# Design review: a minibinder against a Rhizobiaceae phosphoesterase

The target is Phosphoesterase HXTX from Rhizobiaceae, and the sequence used here may be a single domain of it.

Target sequence: MSQPPLIVTAHVDNDDLQFFDALRTRFFPPELNFLRAHVTMFHKLPPEHRLHIDDVLRQAAQMTGTVEVEVTGVRNMGNGVSFVLESENLARVRENLKTAFKSWLGPQDRQPWRPHVTVQNKVHWQKADALYDMLSSEFARRTLRVKGFDVWSYIQGPWRHERYFRSGQSVD

Starting minibinder, 72 residues: ELDENGETYYERINREIAERFENEIKSFFEKLEEIFEEYRDGKLSDKELIKALYDNYDKFFDEDFLMSQGGN

The predicted pose of the binder on its target:
């Protein structure tokens, strides 16, 4: 109870996030737009196991180079819009992490993982329909670069960044 | 690397997120005072008061939204 739960996101290269951040600035309700665009991997992990979680993430990042992730479509959530992501490699990484964290997962994190980037939420369905139509009509595939994992604490509302585990690279 | 305030990039990001959230919490309390004044002045029925209070609360205390920022 006294320690905040942990959130894990895929660390997307900052240049690749700019497109989504611009859409959030335009279409996400500004009073609720606290964060930059992000790709959540685990929504709630126990803070009492932080050192073990960190070790698992560090090792996974070291074993994983930069992962390319395809943006393959747009999804209408009813109250907002998100972009759909696909990557066999990132899905495999997430599945390995899921196995390592198995005993600590809440219901949302136990479901099949559907990676995405949300650009609008908490709006009336007419606004979501309009944005969905616009983004779908303009949609073009793009590639995002995932370079490790970020860990955040959920501080009863705002997120606080705790650590970045950078993906491994060849030693030259 | 430290910026002009002696903060790393993530320290600055953390401060900015916390400040933005704090500003919205302040707006929550200001709205609460406004709702109370409207009710006291006879501008809201009892049912309208309850709905206004609920809508204001739900905006800022939706834990599923805040923990996910509305991801699926």
């Amino acid at each position: 109870m006294s320690q905040p739960p942990l959130i894990v996101t895929a660390h997307v290269d900052n240049d690749d996030l700019q497109f989504f951040d611009a859409l959030r600035t335009r279409f996400f309700p500004p009073e609720l737009n606290f964060l930059r665009a992000h790709v959540t991997m685990f929504h709630k992990l126990p803070p009492e196991h932080r050192l073990h979680i960190d070790d698992v993430l560090r090792q996974a990042a070291q074993m994983t180079g930069t992962v390319e992730v395809e943006v393959t479509g747009v999804r209408n959530m009813g109250n907002g819009v998100s972009f759909v992501l696909e990557s066999e490699n990132l899905a495999r990484v997430r599945e390995n992490l899921k196995t390592a964290f198995k005993s600590w997962l809440g219901p949302q994190d136990r479901q099949p993982w559907r990676p995405h980037v949300t650009v609008q939420n908490k709006v009336h369905w007419q606004k979501a329909d309009a944005l969905y139509d616009m983004l779908s009509s303009e949609f073009a595939r793009r590639t995002l670069r995932v370079k490790g994992f970020d860990v955040w604490s959920y501080i009863q509302g705002p997120w606080r960044h705790e650590r970045y585990f950078r993906s491994g690279q060849s030693v030259d | 690397e430290l910026d002009e305030n002696g903060e790393t990039y993530y320290e600055r990001i953390n401060r900015e997120i916390a400040e933005r959230f704090e500003n919205e919490i302040k707006s929550f309390f200001e709205k609460l005072e406004e709702i109370f004044e409207e009710y006291r002045d006879g501008k809201l029925s009892d049912k309208e008061l309850i709905k206004a209070l609920y809508d204001n609360y739900d905006k800022f205390f939706d834990e599923d939204f805040l923990m996910s920022q509305g991801g699926n």

The site includes a target loop bearing Phe34, Leu35 and Arg36, with Glu31 and Leu32 just before it and Lys122 nearby. It also takes in the strands and turn from Trp152 to Tyr164, along with His38 and His116. The starting binder lays helix 1 against the loop and strands, reaches target Glu31 from helix 2, and adds contacts through helix 3 and its C-terminal tail.

All structures and binding outcomes here are predicted, and none has been measured. Each trial mutates the current lead, initially the starting design, and is compared with it.

## The tail and the Phe34–Leu35 patch

Trial 1 makes N72L, which is predicted to bind more weakly. Binder Asn72 hydrogen-bonds to target His116 through its backbone, and the variant has no reliable pose. Leucine could make the same backbone bond, so the contacts do not explain the loss.

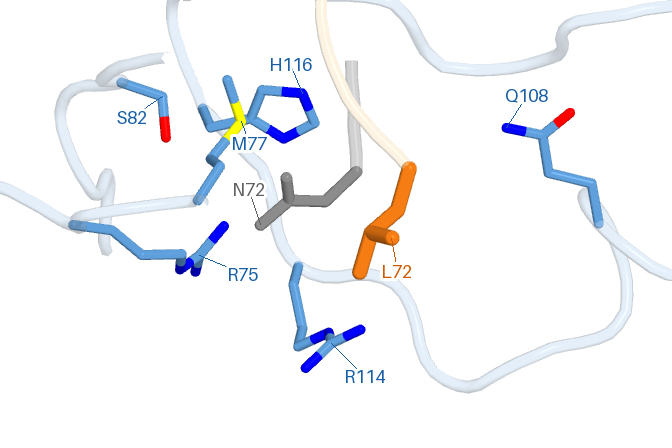
N72L near target Met77, Arg114 and His116, with the old side chain gray, the new one orange and target residues blue. In every panel, a dashed line is a polar contact in that particular model; the discussion ignores those that don't recur across predictions.

With R20K, in trial 2, predicted binding is essentially unchanged. Binder Lys20 rests on target Phe34 as the arginine does, and adds hydrogen bonds to the backbone of target Pro30 and Asn33. Elsewhere, binder Lys59 loses its salt bridge to target Glu31 and its contact with Leu32, while binder Gln69 leaves target His38. The gains and losses may cancel, and the mutation is not kept.

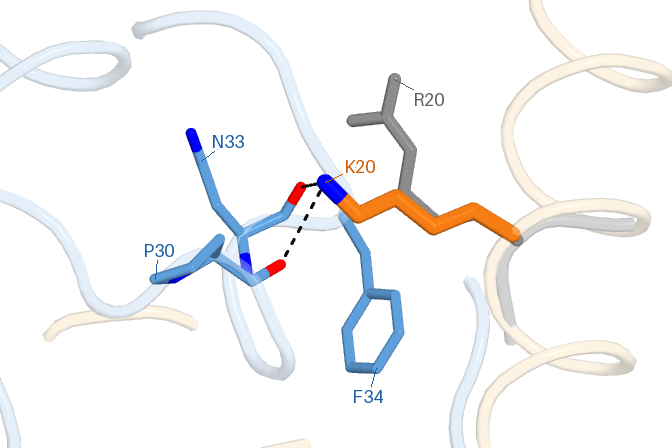
R20K beside target Pro30, Asn33 and Phe34.

Trial 3, R20F+F65K, is predicted to bind far more weakly. In the current lead, binder Arg20 lies on target Phe34, and binder Phe65 sits among target Phe28, Leu32, Asn121 and Lys122. The variant cannot be placed with confidence. A lysine may be costly in that largely nonpolar spot beside another lysine, but the two mutations are not separated.

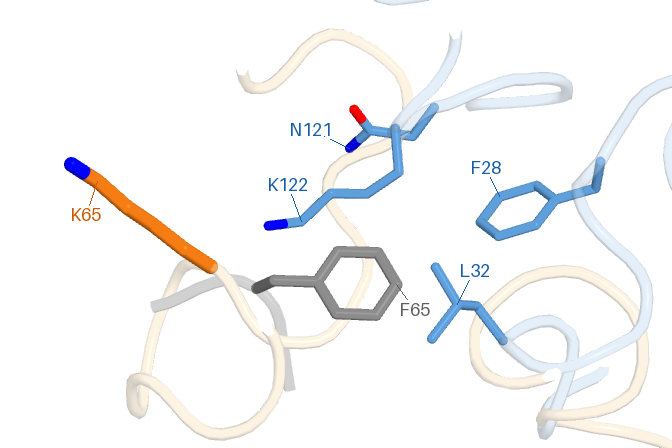
F65K laid onto the earlier pose, with target Phe28, Leu32, Asn121 and Lys122.

I17R follows in trial 4, and the prediction is much weaker binding. Binder Ile17, on helix 1, presses against target Leu35 and Pro158. No dependable pose emerges for the variant, plausibly because a long, charged side chain suits those nonpolar partners poorly.

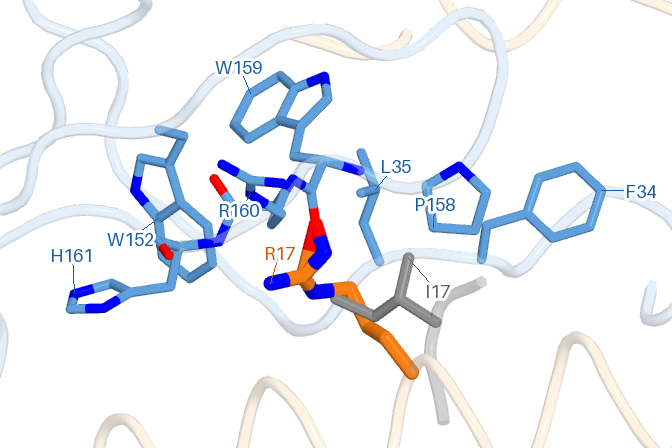
I17R among target Phe34, Leu35, Trp152 and Pro158.

## Helices 1 and 3 along the target's strands and loops

In trial 5, D64P+M67L is predicted to bind far more weakly. Both positions are in binder helix 3, where Asp64 has no steady target contact and Met67 touches target Pro5, Lys44 and Tyr154. The new pose is uncertain. Proline could distort the short helix, or branched leucine could fit less well than flexible methionine.

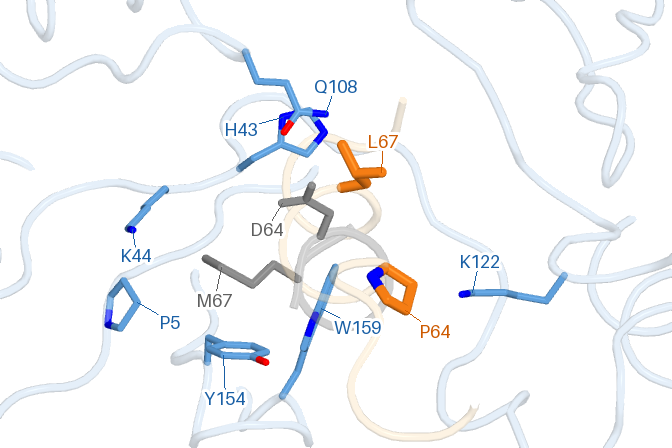
D64P+M67L laid onto the earlier pose, near target Pro5, Lys44 and Tyr154.

Trial 6 combines Y10N+I17A, and predicted binding falls sharply. Binder Tyr10 normally lies against target His161 and Tyr164, and binder Ile17 against target Leu35 and Pro158. The variant has no trustworthy pose. Both replacements are smaller and probably strip packing surface from helix 1, though their shares of the loss are unknown.

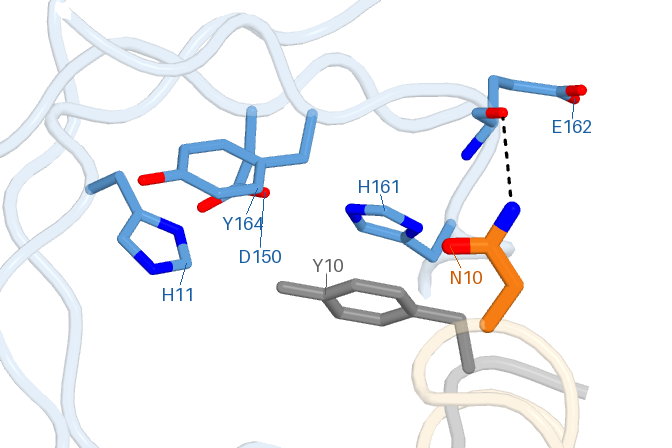
Y10N near target His161, Glu162 and Tyr164.

F65D, alone in trial 7, is expected to bind much more weakly. It exchanges the binder ring that contacts target Phe28, Leu32, Asn121 and Lys122 for a short carboxylate, leaving the pose unresolved. Variants with either charge at position 65 have now fared badly, which suggests that nonpolar bulk matters more here than pairing with target Lys122.

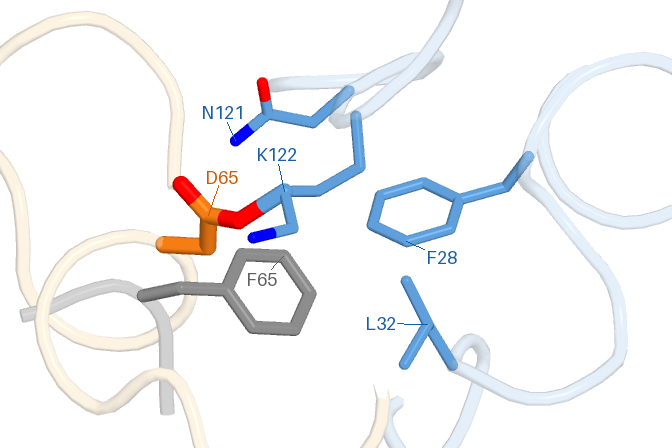
F65D with target Phe28, Leu32, Asn121 and Lys122.

Trial 8 makes E63D+M67E and is predicted to bind far more weakly. Binder Glu63 only grazes target Tyr154, whereas binder Met67 is seated against Pro5, Lys44 and Tyr154. The variant's contacts cannot be read reliably. Loss of methionine is a plausible cause shared with trial 5, but neither trial isolates it.

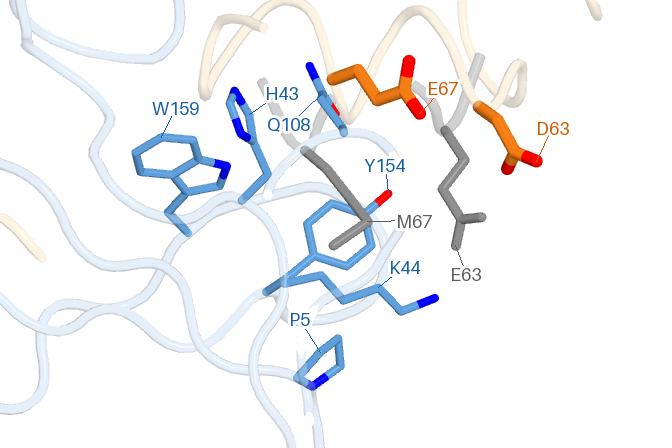
E63D+M67E laid onto the earlier pose, near target Pro5, Lys44 and Tyr154.

## The tail and helix 1 around Leu35

For G70Y, trial 9 predicts weaker binding. Binder Gly70, in the tail, makes only glancing contact with target Met77, Thr118 and Asn121, and the tyrosine variant has no clear placement. The ring may lack room, or the tail may need glycine's backbone freedom.

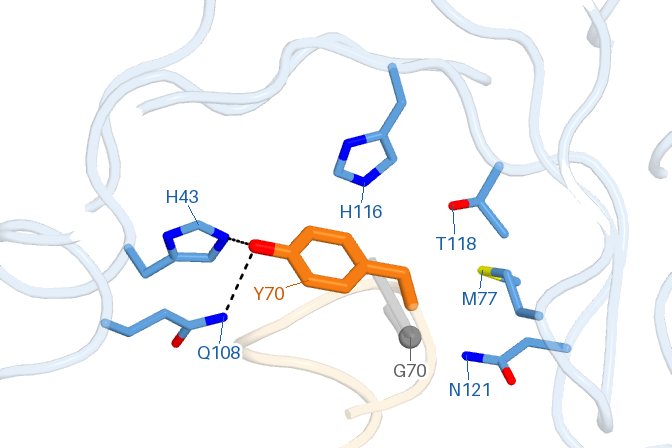
G70Y near target Met77, His116, Thr118 and Asn121.

Trial 10, I17L+R20K, is predicted to bind much more weakly. The original binder residues cover target Leu35 and Pro158 (Ile17) and Phe34 (Arg20), and no firm pose shows what their replacements do. Since R20K alone is about neutral, suspicion falls on the leucine.

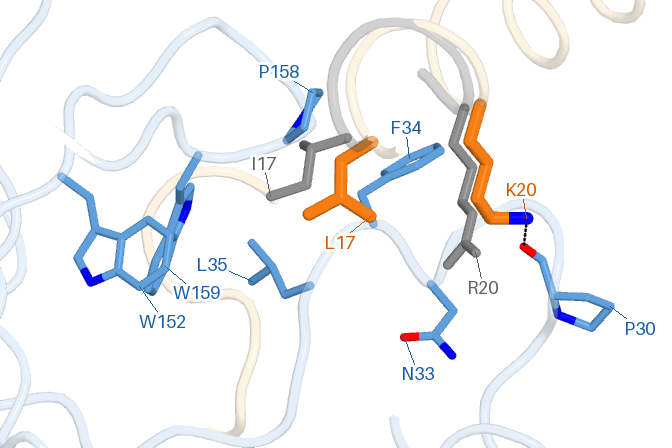
I17L+R20K beside target Phe34, Leu35, Trp152 and Pro158.

Q69V, in trial 11, weakens predicted binding. Binder Gln69 reaches from the tail to target Leu35 and His38, while the variant's position is uncertain. Short, branched valine may be unable to span the same distance.

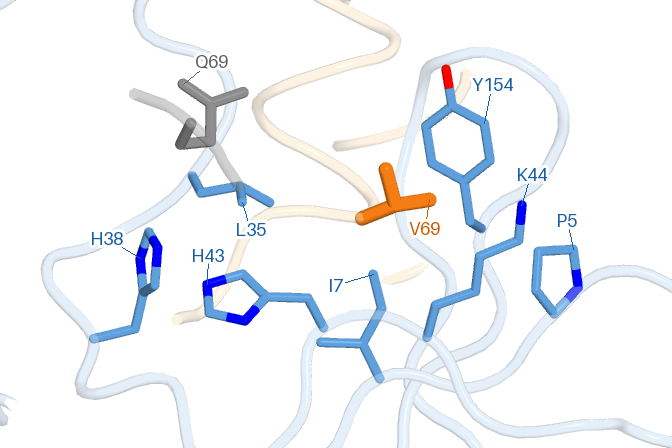
Q69V laid onto the earlier pose, with target Leu35, His38 and His43.

Trial 12 tests I17L by itself, and it is predicted to bind far more weakly. The contacts of binder Ile17 with target Leu35 and Pro158 give way to an unreliable pose, so this mutation is enough to account for trial 10. Leucine matches isoleucine in size and hydrophobicity but branches differently. Together with the arginine and alanine variants, this suggests that side-chain shape matters at position 17.

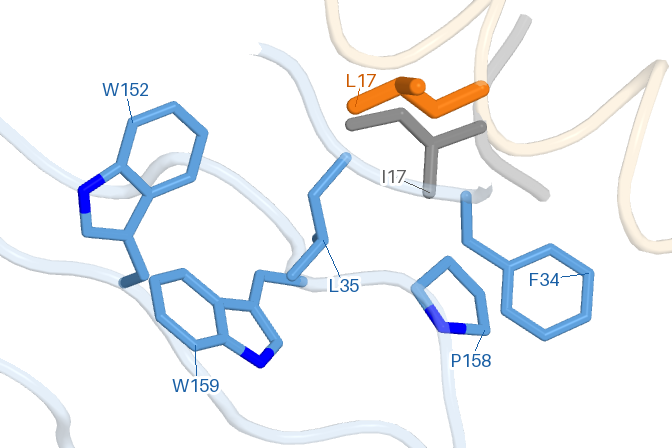
I17L among target Phe34, Leu35, Trp152 and Pro158.

## The junction of helices 2 and 3

In trial 13, E63S is predicted to bind more weakly. Binder Glu63 merely brushes target Tyr154, and the serine variant yields no secure pose. So faint a contact does not explain the result.

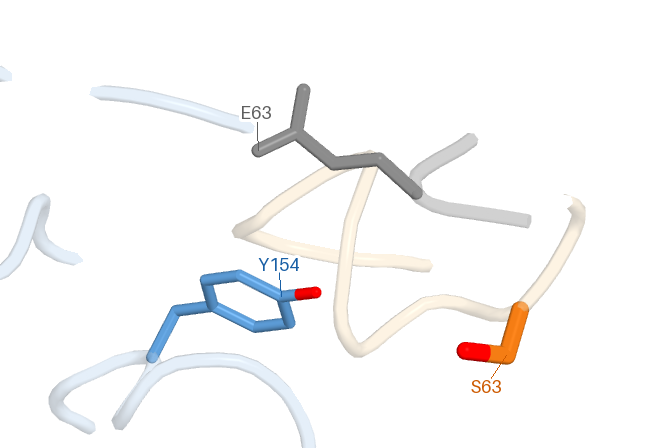
E63S laid onto the earlier pose, beside target Tyr154.

Trial 14 makes D62Y, and predicted binding weakens. Binder Asp62, in the loop between the helices, forms a salt bridge with target Lys122. The variant is not confidently placed, and since tyrosine lacks the negative charge, loss of that pairing is a likely cause.

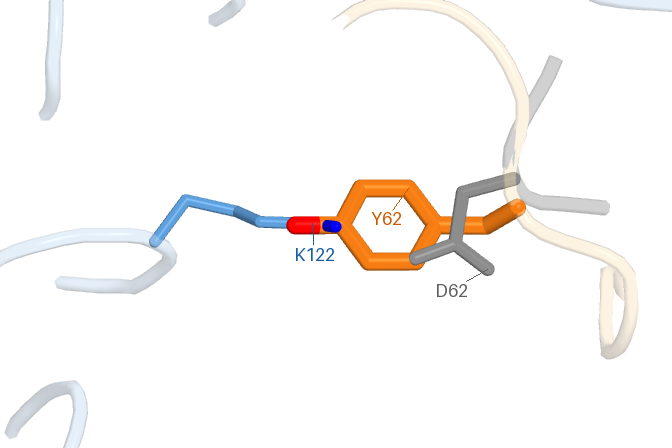
D62Y laid onto the earlier pose, beside target Lys122.

K59R, in trial 15, is predicted to bind far more tightly. On binder helix 2, Lys59 forms a salt bridge with target Glu31 and leans on Leu32. Arg59 keeps both interactions and adds a hydrogen bond to the backbone of target Lys122. Its guanidinium group has several hydrogen-bond donors, which probably lets it tie two parts of the target together.

Other contacts shift as well. Binder Ser27 meets target Glu31, and the backbones of binder Gln69 and Gly70 bond to target Asn121 and His116, respectively. Three binder-to-target contacts disappear: Asp62 to Lys122, Met67 to Pro5 and Asn72 to His116. The K59R variant replaces the starting design as the current lead.

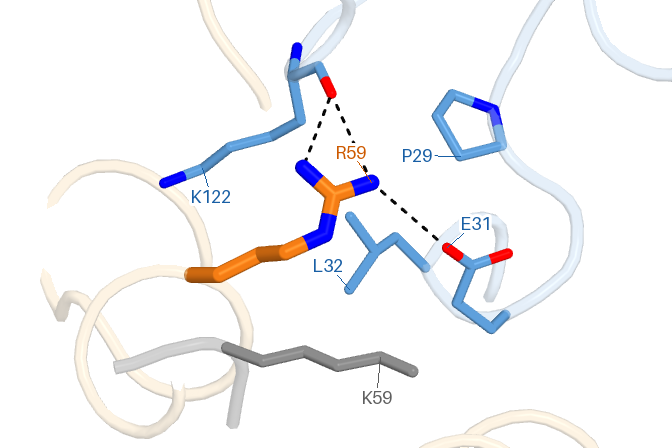
K59R with target Pro29, Glu31, Leu32 and Lys122.

Trial 16 applies R20N+R59L to this lead, and the prediction is much weaker binding. Binder Arg20 covers target Phe34, while binder Arg59 links target Glu31 with the Lys122 backbone. The variant has no dependable pose. Leucine can make neither polar interaction, though the shorter asparagine at position 20 may also contribute.

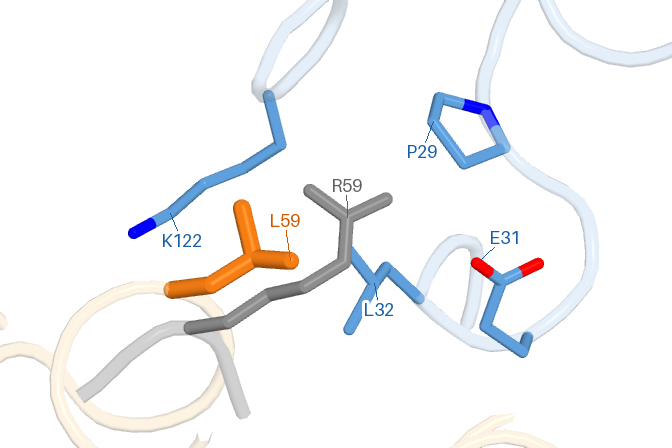
R59L laid onto the earlier pose, with target Pro29, Glu31, Leu32 and Lys122.

E1M+R59K, trial 17, is predicted to bind far more weakly. Binder Glu1 has no consistent target contact, and the second mutation removes the arginine that bonds to both target Glu31 and Lys122. The new contacts are unresolved, but reversal of trial 15 is the simplest explanation. Positive charge alone seems insufficient at position 59.

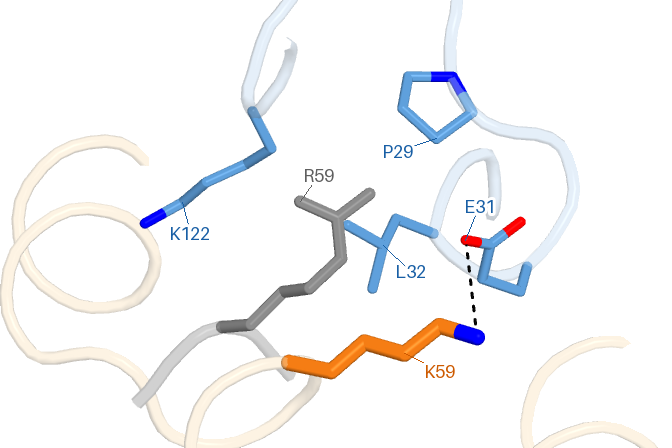
R59K with target Pro29, Glu31, Leu32 and Lys122.

## Helix 1 over Leu32 and Phe34

Trial 18 makes R20K+E24F, which is predicted to bind more tightly. Binder Lys20 retains the arginine's contact with target Phe34. Binder Glu24 lies against target Glu31, Leu32 and Phe34, whereas Phe24 contacts just the two nonpolar residues. The salt bridge from binder Asp62 to target Lys122 also returns.

An aromatic ring plausibly suits this patch better than a carboxylate next to target Glu31. That makes E24F the likelier contributor, but it is not tested alone, and the neutral result for R20K comes from an earlier lead. Both mutations are kept.

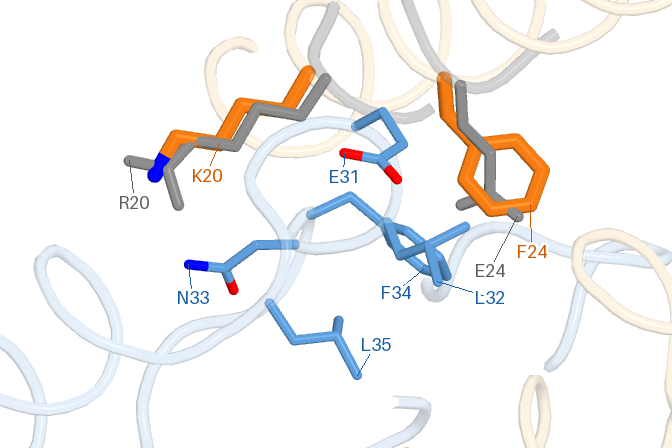
R20K+E24F beside target Glu31, Leu32 and Phe34.

## The whole interface

The best design overall is R20K+E24F+K59R, which has a confidently modelled interface and is predicted to bind far more tightly than the start.

Final sequence: ELDENGETYYERINREIAEKFENFIKSFFEKLEEIFEEYRDGKLSDKELIKALYDNYDRFFDEDFLMSQGGN

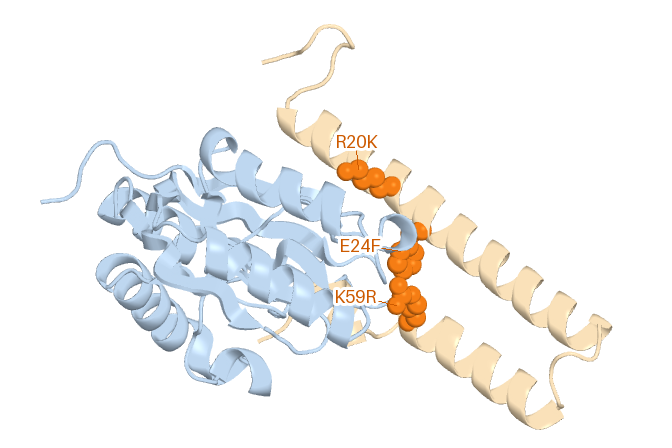
The final complex, with the target pale blue, the binder pale orange and side chains that differ from the start as orange spheres.

The predictions favor arginine at binder position 59, where it can engage both target Glu31 and the Lys122 backbone, and aspartate at 62 to pair with the charge of Lys122. On helix 1 they favor isoleucine at 17, which in the final model contacts target Leu35 and Trp152. Binder Phe21 and Phe24 supply aromatic cover for target Phe34, with lysine or arginine acceptable at 20, although Phe21 is untested and Phe24 appears only alongside Lys20.

On helix 3, the predictions favor phenylalanine at 65 against target Phe28 and Leu32. Binder Met67 and, on helix 1, Tyr10 also look worth keeping, on the evidence of paired mutations only.

The changes most clearly disfavored are charged residues at the nonpolar positions 17 and 65, even the conservative leucine at 17, and removal of Arg59. Smaller predicted losses argue for leaving binder Glu63 alone and against hydrophobic replacements for Gln69, Gly70 and Asn72 in the tail.